The target was the small ribosomal subunit protein uS11 from Acinetobacter baumannii. The site covered part of its beta sheet, with the adjoining helices and loops.

Target sequence: MAKDTRTRKKVTRTVSEGVAHIHASFNNTIVTITDRQGNALAWATSGGQGFRGSRKSTPFAAQVAAEVAGKAALDYGLKNLDVLVKGPGPGRESAVRALGAVGYKINSITDVTPIPHNGCRPPKKRRV

Starting antibody Fv: VH: QVQLQESGPGLVKPSQTLSLTCSFSGFSDDDDDISFGWIRQPSGKGLEWLAYILSNGSIQYNPSLKSRLTISKDTSKNQVSLKITSVTAADTAVYFCARLLTSGFDYWGQGTLVTVSS VL: DIQMTQSTSSLSASVGDRVTITCRASQRVGNYLAWYQQKPGKAVKLLIYYASRLQSGVPSRFSGSGSGTDYTLTISSLQQEDFATYFCQQSYRTPYTFGQGTKLEIK

Computed backbone of the complex, before any changes:
């Protein structure tokens, strides 16, 4: 039975390691922060922050989405992120930088955008 | 114009599995904010969130239903489904599907009433 | 689980009044807070998301404010069509939870 322990923690469950999934399409940036099992802890999209039309697809809108998701995930005790980036959109770099600025240690950044040429080999992980 | 419509069995007997389907339309081909949730409301009572499925496939369930829930999405059919196993009278409610954005459900279906009765 | 409390279950007001409905969370919700309007026999309508952002198509007389655990929906000049039940809802932590609702009755 989990008990509410309010001495120094505000959350009944803590997760120190996580994965940030950044999907940067031409129309939107979606930032999802999960535990290592893939369970969503927090997420945000640039469209969900009130940006519309061409403003939704900007680096600034992506920065705001990553900031919102990142701040919400901090309360789980999350400190370290592996970052998976997918898609060609303009918000890729801004979202990753925003997560660092929130205070996470970025362990790695891996581009998981599908690569049609040599298609049989998965993308190589990058370490930060 | 985003539209959502729930369909369900109307009447289900106790211990059976309740199956619900939400048909959605009006999303553009470029829209990748296709995340959904299910919410229910017993007669004269408050709203209870049941589950969500995010556009990237991530799923969360309300733990109060003790893993009786299964949510799935079939984008080729423009459908989101929810199953609830081992139903009791406490599962009698209006069931809504809704599109989920970061901090709110911005479009809701009209709801479908499901009654669990012998 | 985060409890959402709307301390007022029913509120009476007249057309033209300024109305304030409050919502308190049992712990901070990081502005992941939405307000909904429900009328009998109608689909639920989103009014405010992320604590203070007005949903498209919602009249500007609706506004949201607050932070941390205390949040407020304000209707600056009540109209006949605003007779409804209003819910707050947090999406900061699963399970997502709703307030019990505040029924707004027009005198």
């Amino acid at each position: 039975m989990a008990k509410d322990t309010r001495t120094r923690k505000k959350v009944t469950r803590t997760v120190s390691e996580g994965v940030a999934h950044i999907h940067a399409s031409f129309n939107n940036t979606i930032v999802t922060i999960t535990d290592r099992q893939g369970n969503a802890l927090a997420w945000a999209t640039s469209g969900g922050q009130g940006f519309r039309g061409s403003r939704k697809s900007t680096p600034f809108a992506a920065q705001v989405a990553a900031e919102v998701a990142g701040k919400a995930a901090l309360d789980y005790g999350l400190k370290n992120l592996d970052v998976l980036v997918k898609g060609p959109g303009p918000g890729r770099e801004s979202a990753v930088r925003a997560l660092g600025a929130v205070g996470y240690k970025i362990n790695s950044i891996t581009d998981v955008t599908p690569i049609p040429h040599n298609g049989c080999r998965p993308p190589k992980k990058r370490r930060v | 114009q985003v539209q959502l419509q729930e369909s369900g069995p109307g009447l289900v007997k106790p211990s059976q599995t309740l199956s619900l389907t939400c048909s959605f339309s009006g999303f553009s081909d470029d829209d990748d904010d296709i995340s959904f949730g299910w919410i229910r409301q017993p007669s004269g009572k408050g709203l209870e969130w049941l589950a969500y499925i995010l556009s990237n496939g991530s799923i969360q369930y309300n733990p109060s239903l003790k893993s009786r829930l299964t949510i799935s999405k079939d984008t080729s059919k423009n459908q989101v489904s929810l199953k609830i196993t081992s139903v009791t009278a406490a599962d009698t409610a209006v069931y809504f599907c809704a599109r989920l954005l970061t901090s709110g459900f911005d479009y809701w279906g009209q709801g479908t009433l499901v009654t669990v009765s012998s | 689980d985060i409890q959402m409390t709307q301390s007022t279950s029913s509120l009476s007001a007249s057309v033209g009044d300024r109305v304030t409905i409050t919502c308190r969370a049992s712990q901070r919700v990081g502005n992941y807070l939405a307000w909904y309007q429900q009328k009998p026999g109608k689909a639920v309508k989103l009014l405010i998301y992320y604590a203070s952002r007005l949903q498209s198509g919602v009249p500007s007389r609706f506004s949201g404010s607050g932070s941390g655990t205390d949040y407020t929906l304000t209707i600056s000049s009540l109209q006949q069509e605003d007779f409804a039940t209003y819910f707050c809802q947090q999406s900061y932590r699963t399970p997502y939870t709703f307030g019990q609702g505040t029924k707004l009755e027009i005198k």

None of these antibodies was made or assayed, so all structures and binding effects are predictions. Numbering is sequential along each chain. Antibody residues are labelled heavy-chain or light-chain, and unlabelled residues are the target's.

Initially, the heavy chain lay mainly over the sheet around T32 and W43, while the light chain met helical residues including Q49, V68 and D75. Each trial was compared with the template, meaning the best design so far.

Trial 1 made light-chain Y32L, replacing a CDR-L1 tyrosine that touched V68 and A72 and hydrogen-bonded to the W43 backbone. It ranked higher and became the template. Leucine kept only V68, while heavy-chain L101 reached G48. A smaller hydrophobic side chain may have let the neighboring loops settle better.

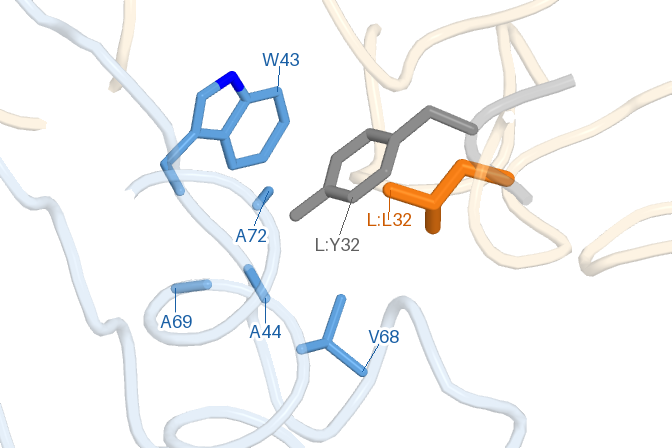
Light-chain Y32L near W43, V68 and A72, with the old side chain gray, the new one orange and target residues blue. Each close-up shows one of several predicted models, with close polar atoms joined by dashes; the description keeps to bonds found in a majority of the models.

Trial 2 combined heavy-chain T102S/light-chain S91G. The threonine touched W43 and A44 and bonded to the T45 backbone; the light-chain serine had no steady partner. The pair was predicted to be tolerated, leaving the template unchanged. Heavy-chain S102 kept the packing and bonded to Q49 instead, perhaps an even exchange.

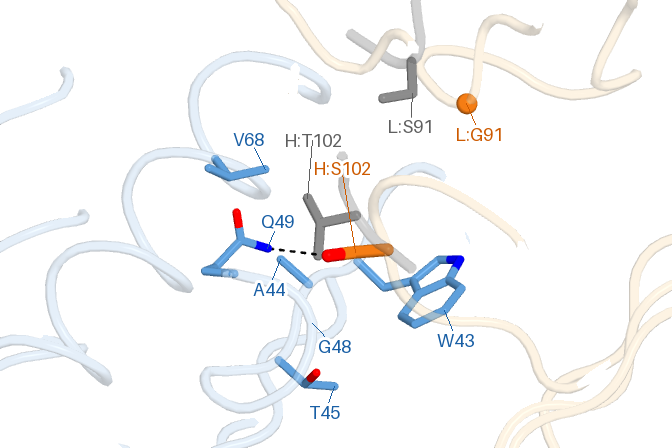
Heavy-chain T102S/light-chain S91G near W43, A44, T45 and Q49.

Trial 3 introduced heavy-chain S58I/light-chain T94N. The CDR-H2 serine grazed T32, G38 and A40, and the CDR-L3 threonine grazed Y76. Predicted to be advantageous, the pair was carried forward. Isoleucine rested against H21 and T32, while asparagine only brushed A40 and Y76. Better coverage of the sheet probably helped, though neither substitution was tried alone.

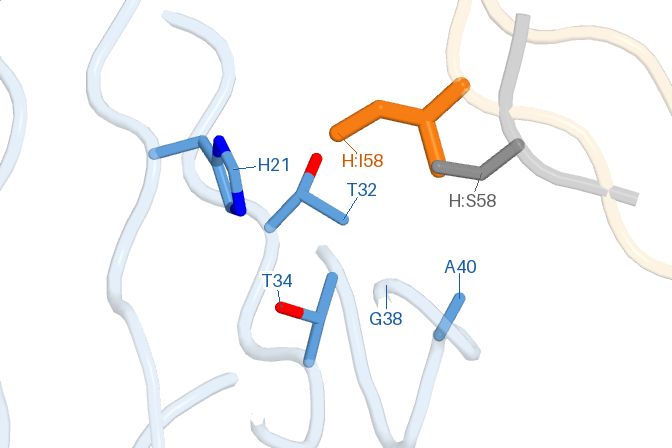
Heavy-chain S58I near H21, T32 and A40.

In trial 4, heavy-chain D30L replaced a CDR-H1 aspartate whose backbone bonded to N27. The ranking hardly moved, and the template stayed. Leucine's backbone bonded to K56 instead, suggesting that this side chain mattered little.

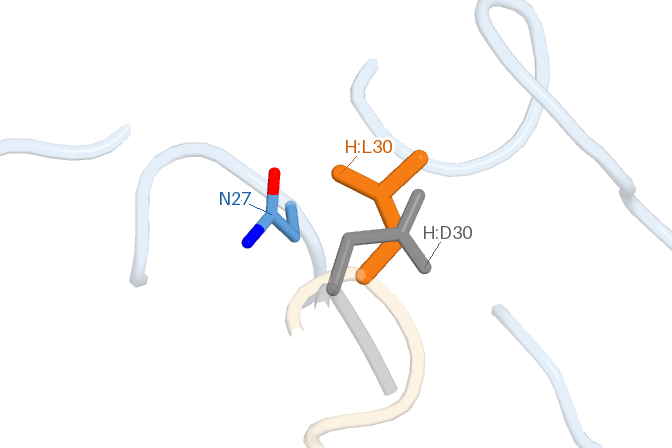
Heavy-chain D30L near N27.

Trial 5 made heavy-chain I59T/Q60S in CDR-H2. The isoleucine had no lasting contact, and the glutamine bonded to the A40 backbone. This design ranked higher and became the template. Serine gave up that bond, but heavy-chain T59 paired backbone to backbone with A40, and heavy-chain I58 extended onto T34 and A40. Together, the substitutions may have seated the loop closer.

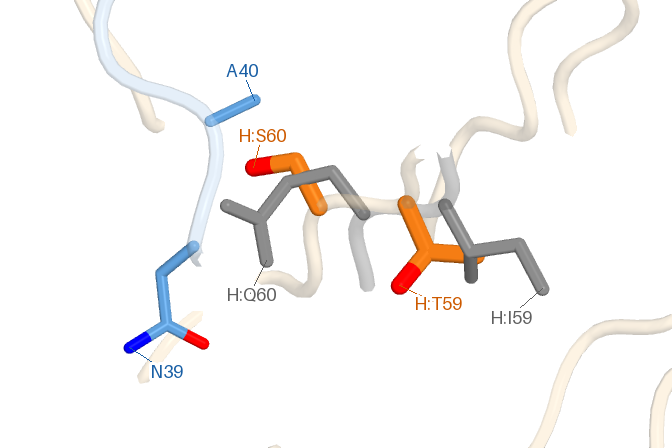
Heavy-chain I59T/Q60S near N39 and A40.

Trial 6, heavy-chain D33N, neutralized an aspartate that hydrogen-bonded to N28 and T45. It ranked slightly lower and was dropped. Asparagine merely skimmed W43 and T45, so the carboxylate was probably the better acceptor here.

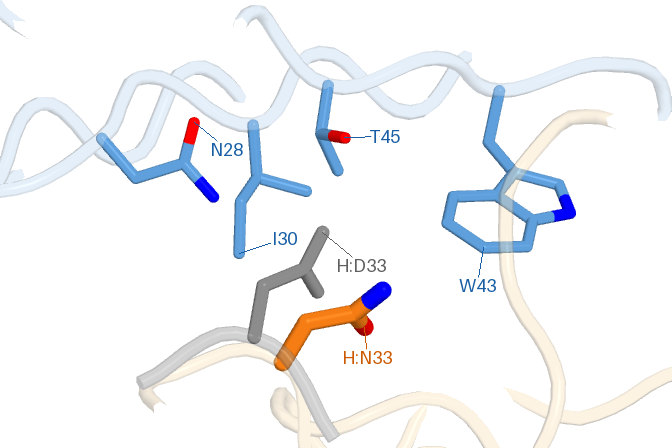
Heavy-chain D33N near N28, W43 and T45.

Trial 7 paired heavy-chain I58A/light-chain N94S. The isoleucine covered H21, T32, T34 and A40; the asparagine by now bonded to the A40 backbone and, through its own backbone, to Y76. The pair was predicted to be damaging and was discarded. Alanine hardly reached the sheet, serine had no steady contact, and the antibody shifted. Either shortened side chain could have been responsible.

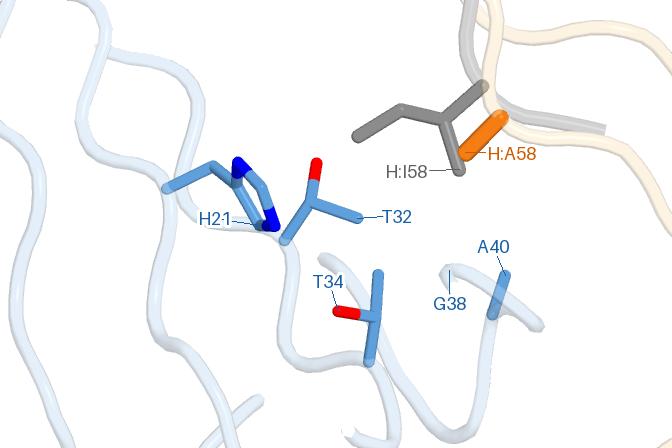
Heavy-chain I58A near H21, T32, T34 and A40.

Trial 8 made heavy-chain S35I/light-chain Q27E. The serine lightly touched W43, and the glutamine brushed K9, K10 and D75. It ranked lower than the template. Isoleucine leaned on W43, glutamate found no partner, and heavy-chain N56 lost its bond to T32. Crowding near W43 or repulsion from D75 could explain the drop.

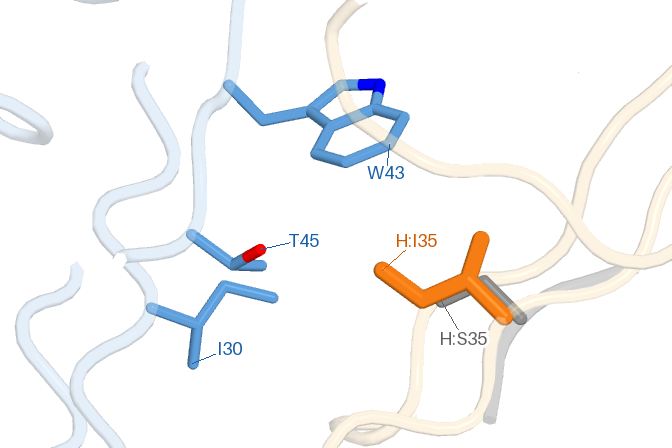
Heavy-chain S35I near I30, W43 and T45.

In trial 9, light-chain Y92K/R93L replaced CDR-L3 residues that touched A72 and Y76, respectively, and both bonded to D75. The pair was predicted to be tolerated but was not adopted. Lysine kept the packing and formed a salt bridge with D75, while leucine lay against V11, D75 and Y76. This patch apparently accepted different chemistries.

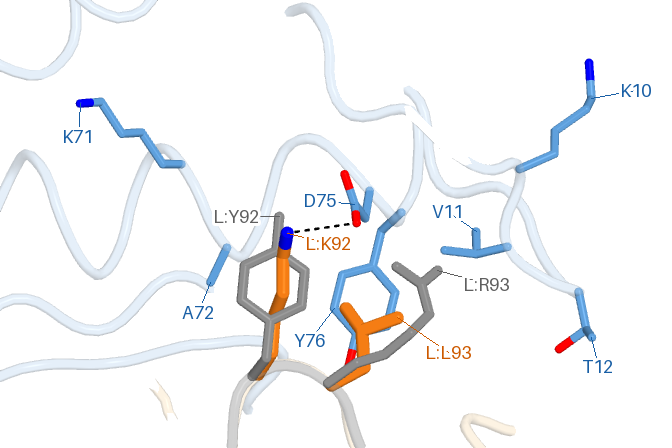
Light-chain Y92K/R93L near V11, A72, D75 and Y76.

Trial 10, heavy-chain L100W, enlarged a CDR-H3 leucine resting on W43. It ranked far lower, and no reliable binding arrangement was predicted. The indole may have been too bulky, but there were no dependable contacts to confirm that.

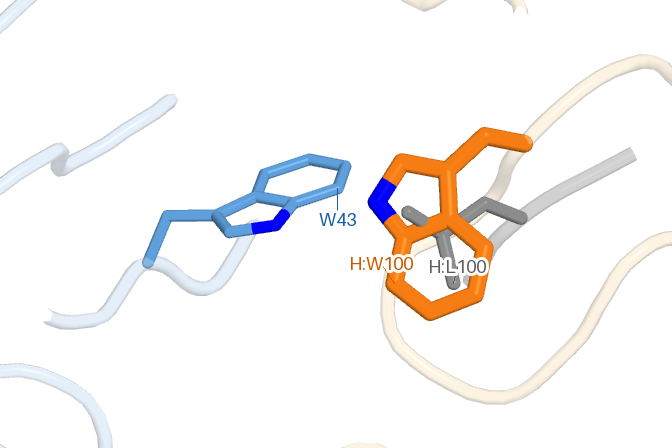
Heavy-chain L100W near W43.

Trial 11 made light-chain R53K/N94T. The CDR-L2 arginine bonded to the Q49 backbone, and the asparagine to A40 and Y76. The result ranked lower. Those bonds disappeared, the antibody moved, and CDR-H2 lost some packing. Lysine kept the charge but may have lacked arginine's reach, while threonine probably could not stand in for the amide.

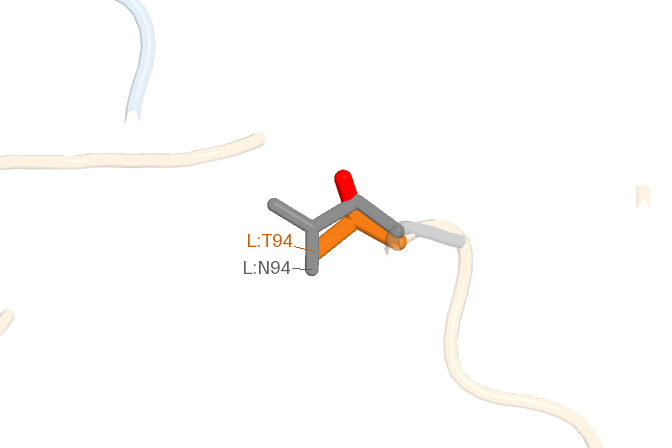
Light-chain N94T, with the old binder overlaid on the new pose and no target residue near enough to draw.

Trial 12 introduced light-chain N94H/Y96W, replacing the same asparagine and a tyrosine hydrogen-bonded to W43. This was predicted to be damaging. Histidine kept the bond to A40 but lost Y76, and tryptophan touched W43 without bonding. The larger side chains may have caused the accompanying shift, which cost CDR-H2 some packing.

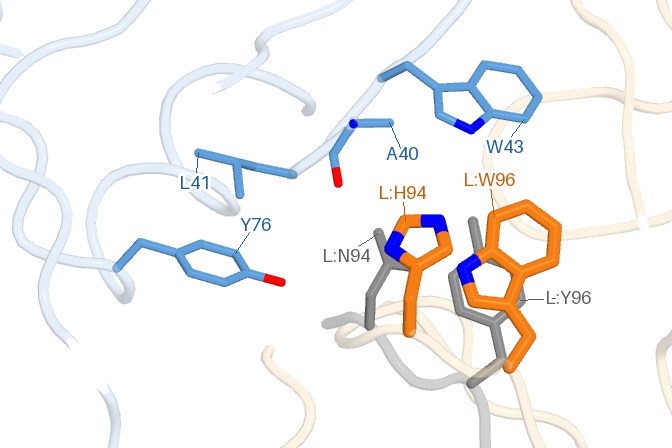
Light-chain N94H/Y96W near A40, W43 and Y76.

Trial 13 combined heavy-chain Y52I/light-chain R93V. The tyrosine spanned A40 and W43, while the arginine lay on Y76 and bonded to the D75 backbone. The design ranked lower. Isoleucine retained only W43 and valine only Y76, and the antibody shifted. Shorter, branched side chains seemed unable to span the same partners.

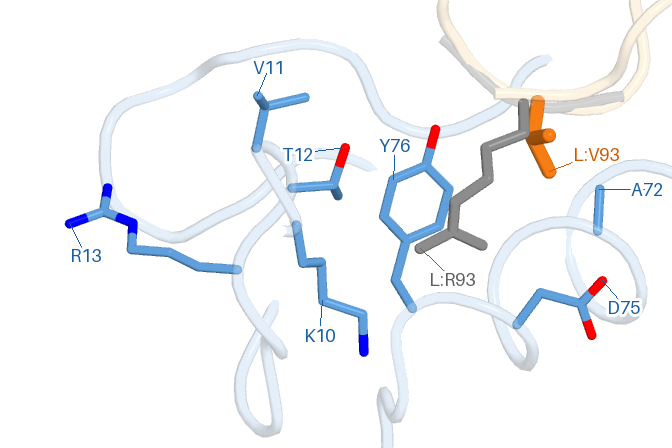
Light-chain R93V near V11, D75 and Y76.

Trial 14 made light-chain N94D alone, at the asparagine bonded to A40 and Y76. It was predicted to be damaging. Aspartate only grazed both, and heavy-chain T59 lost its pairing with A40. Since the two side chains are similar in size, losing the amide donor or adding a charge was the likely cause.

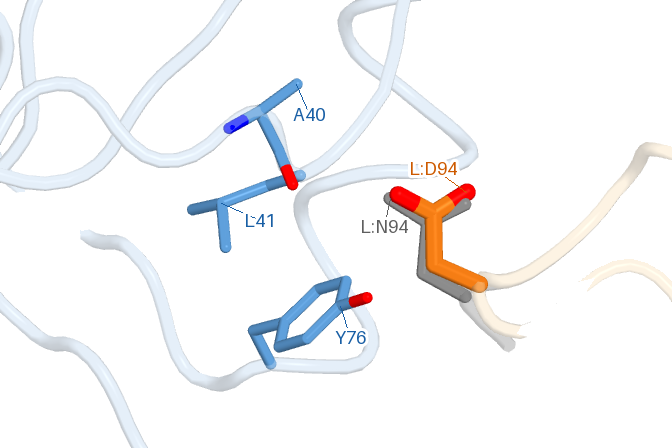
Light-chain N94D near A40, L41 and Y76.

In trial 15, heavy-chain T102F/light-chain R53T replaced the threonine contacting A44 and T45 and the arginine bonded to Q49. The variant ranked lower. Phenylalanine spread across W43, A44, G48, Q49 and V68, but the new threonine had no steady partner and the antibody moved. Broader packing apparently did not repay the lost hydrogen bonds.

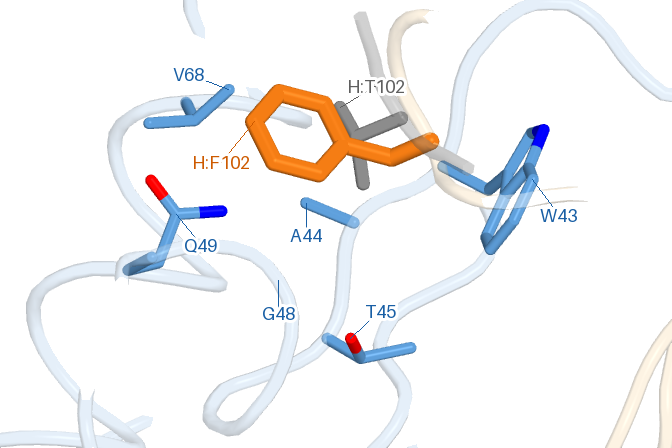
Heavy-chain T102F near W43, A44, Q49 and V68.

Trial 16, heavy-chain S55F, changed a CDR-H2 serine that just reached I30. The substitution was predicted to be damaging. The ring settled on H23 and I30, but heavy-chain L54 and N56 lost their contacts with T32, and the backbone pairing with A40 broke. The added bulk probably displaced the loop.

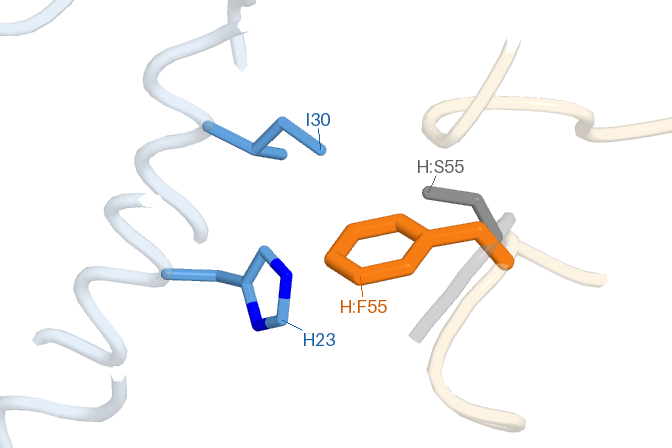
Heavy-chain S55F near H23 and I30.

Trial 17 changed only the arginine bonded to the Q49 backbone, through light-chain R53S. It ranked lower. Serine made no lasting contact, and heavy-chain I58 and T59 lost their hold on A40. The arginine may therefore have helped orient the whole antibody.

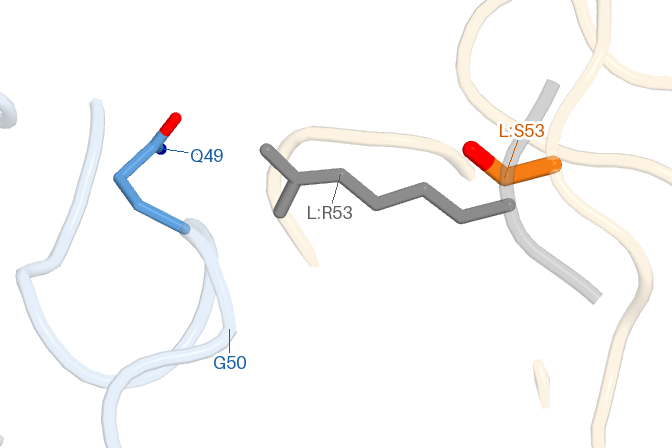
Light-chain R53S near Q49 and G50.

Trial 18 made heavy-chain S35T/I58T, at the serine grazing W43 and the isoleucine covering the sheet. The pair was predicted to be damaging. Heavy-chain T35 met W43, while heavy-chain T58 kept T32 and A40 but lost H21 and T34. Reduced hydrophobic coverage was a plausible cause, as was crowding beside W43.

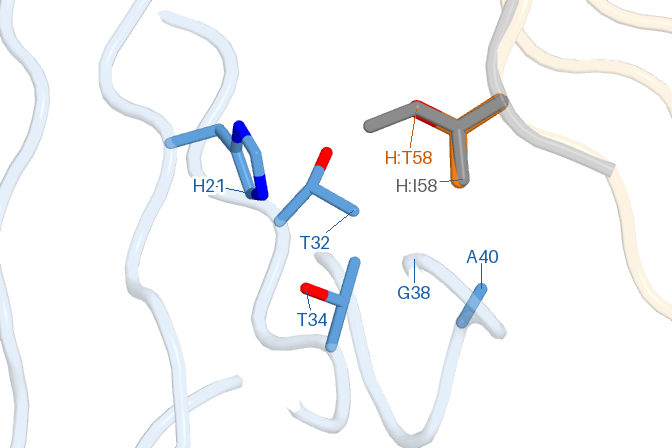
Heavy-chain I58T near H21, T32, T34 and A40.

Trial 19 introduced light-chain L32Q/Y96L, replacing the leucine on V68 and the tyrosine bonded to W43. It ranked lower. Glutamine scarcely met V68, the new leucine had no steady contact, and light-chain Y92 lost D75. Both the added polarity and the missing hydroxyl may have contributed.

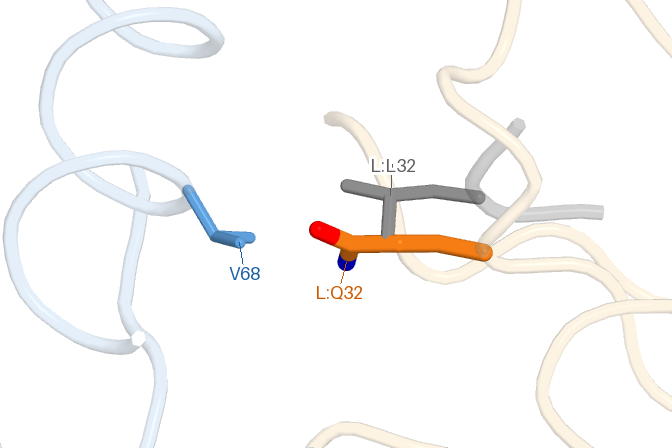
Light-chain L32Q near V68.

The best design was the template from trial 5, carrying heavy-chain S58I/I59T/Q60S and light-chain Y32L/T94N. It ranked far higher than the start, and its interface was predicted with moderate confidence.

Final sequence: VH: QVQLQESGPGLVKPSQTLSLTCSFSGFSDDDDDISFGWIRQPSGKGLEWLAYILSNGITSYNPSLKSRLTISKDTSKNQVSLKITSVTAADTAVYFCARLLTSGFDYWGQGTLVTVSS VL: DIQMTQSTSSLSASVGDRVTITCRASQRVGNLLAWYQQKPGKAVKLLIYYASRLQSGVPSRFSGSGSGTDYTLTISSLQQEDFATYFCQQSYRNPYTFGQGTKLEIK

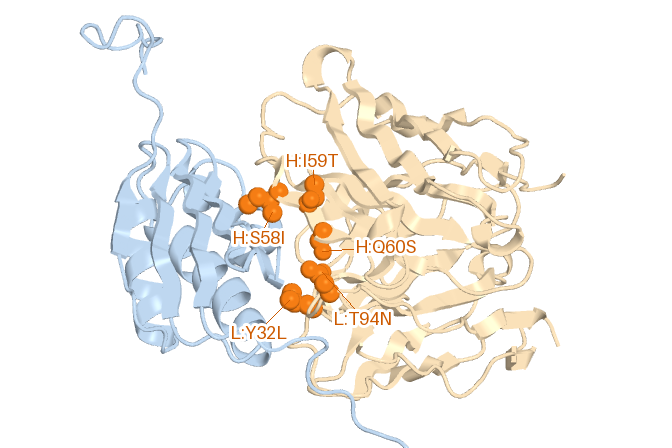
The final complex, with the target pale blue, the binder pale orange and side chains differing from the start as orange spheres.

Overall, the predictions favored a CDR-H2 seated closely on the sheet, with hydrophobic heavy-chain I58 over H21, T32 and T34, heavy-chain N56 bonded to T32, and the heavy-chain T59 backbone paired with A40. Around W43, they favored heavy-chain L100 and, on the weaker evidence of paired substitutions, heavy-chain Y52 and light-chain Y96. Single substitutions supported aliphatic light-chain L32 against V68, the neutral amide of light-chain N94 beside A40, the long light-chain R53 reaching Q49 and, slightly, acidic heavy-chain D33. Heavy-chain position 30 and light-chain positions 92 and 93 allowed some variation, and a small hydroxyl side chain suited heavy-chain position 102.

The predictions argued against shrinking heavy-chain I58, enlarging heavy-chain S35, putting an acid at light-chain position 94, or adding large aromatics at heavy-chain positions 55, 100 and possibly 102, although the first two warnings came only from pairs. Extra local contact did not pay off when it disturbed the hydrogen bonds and packing around T32 and A40.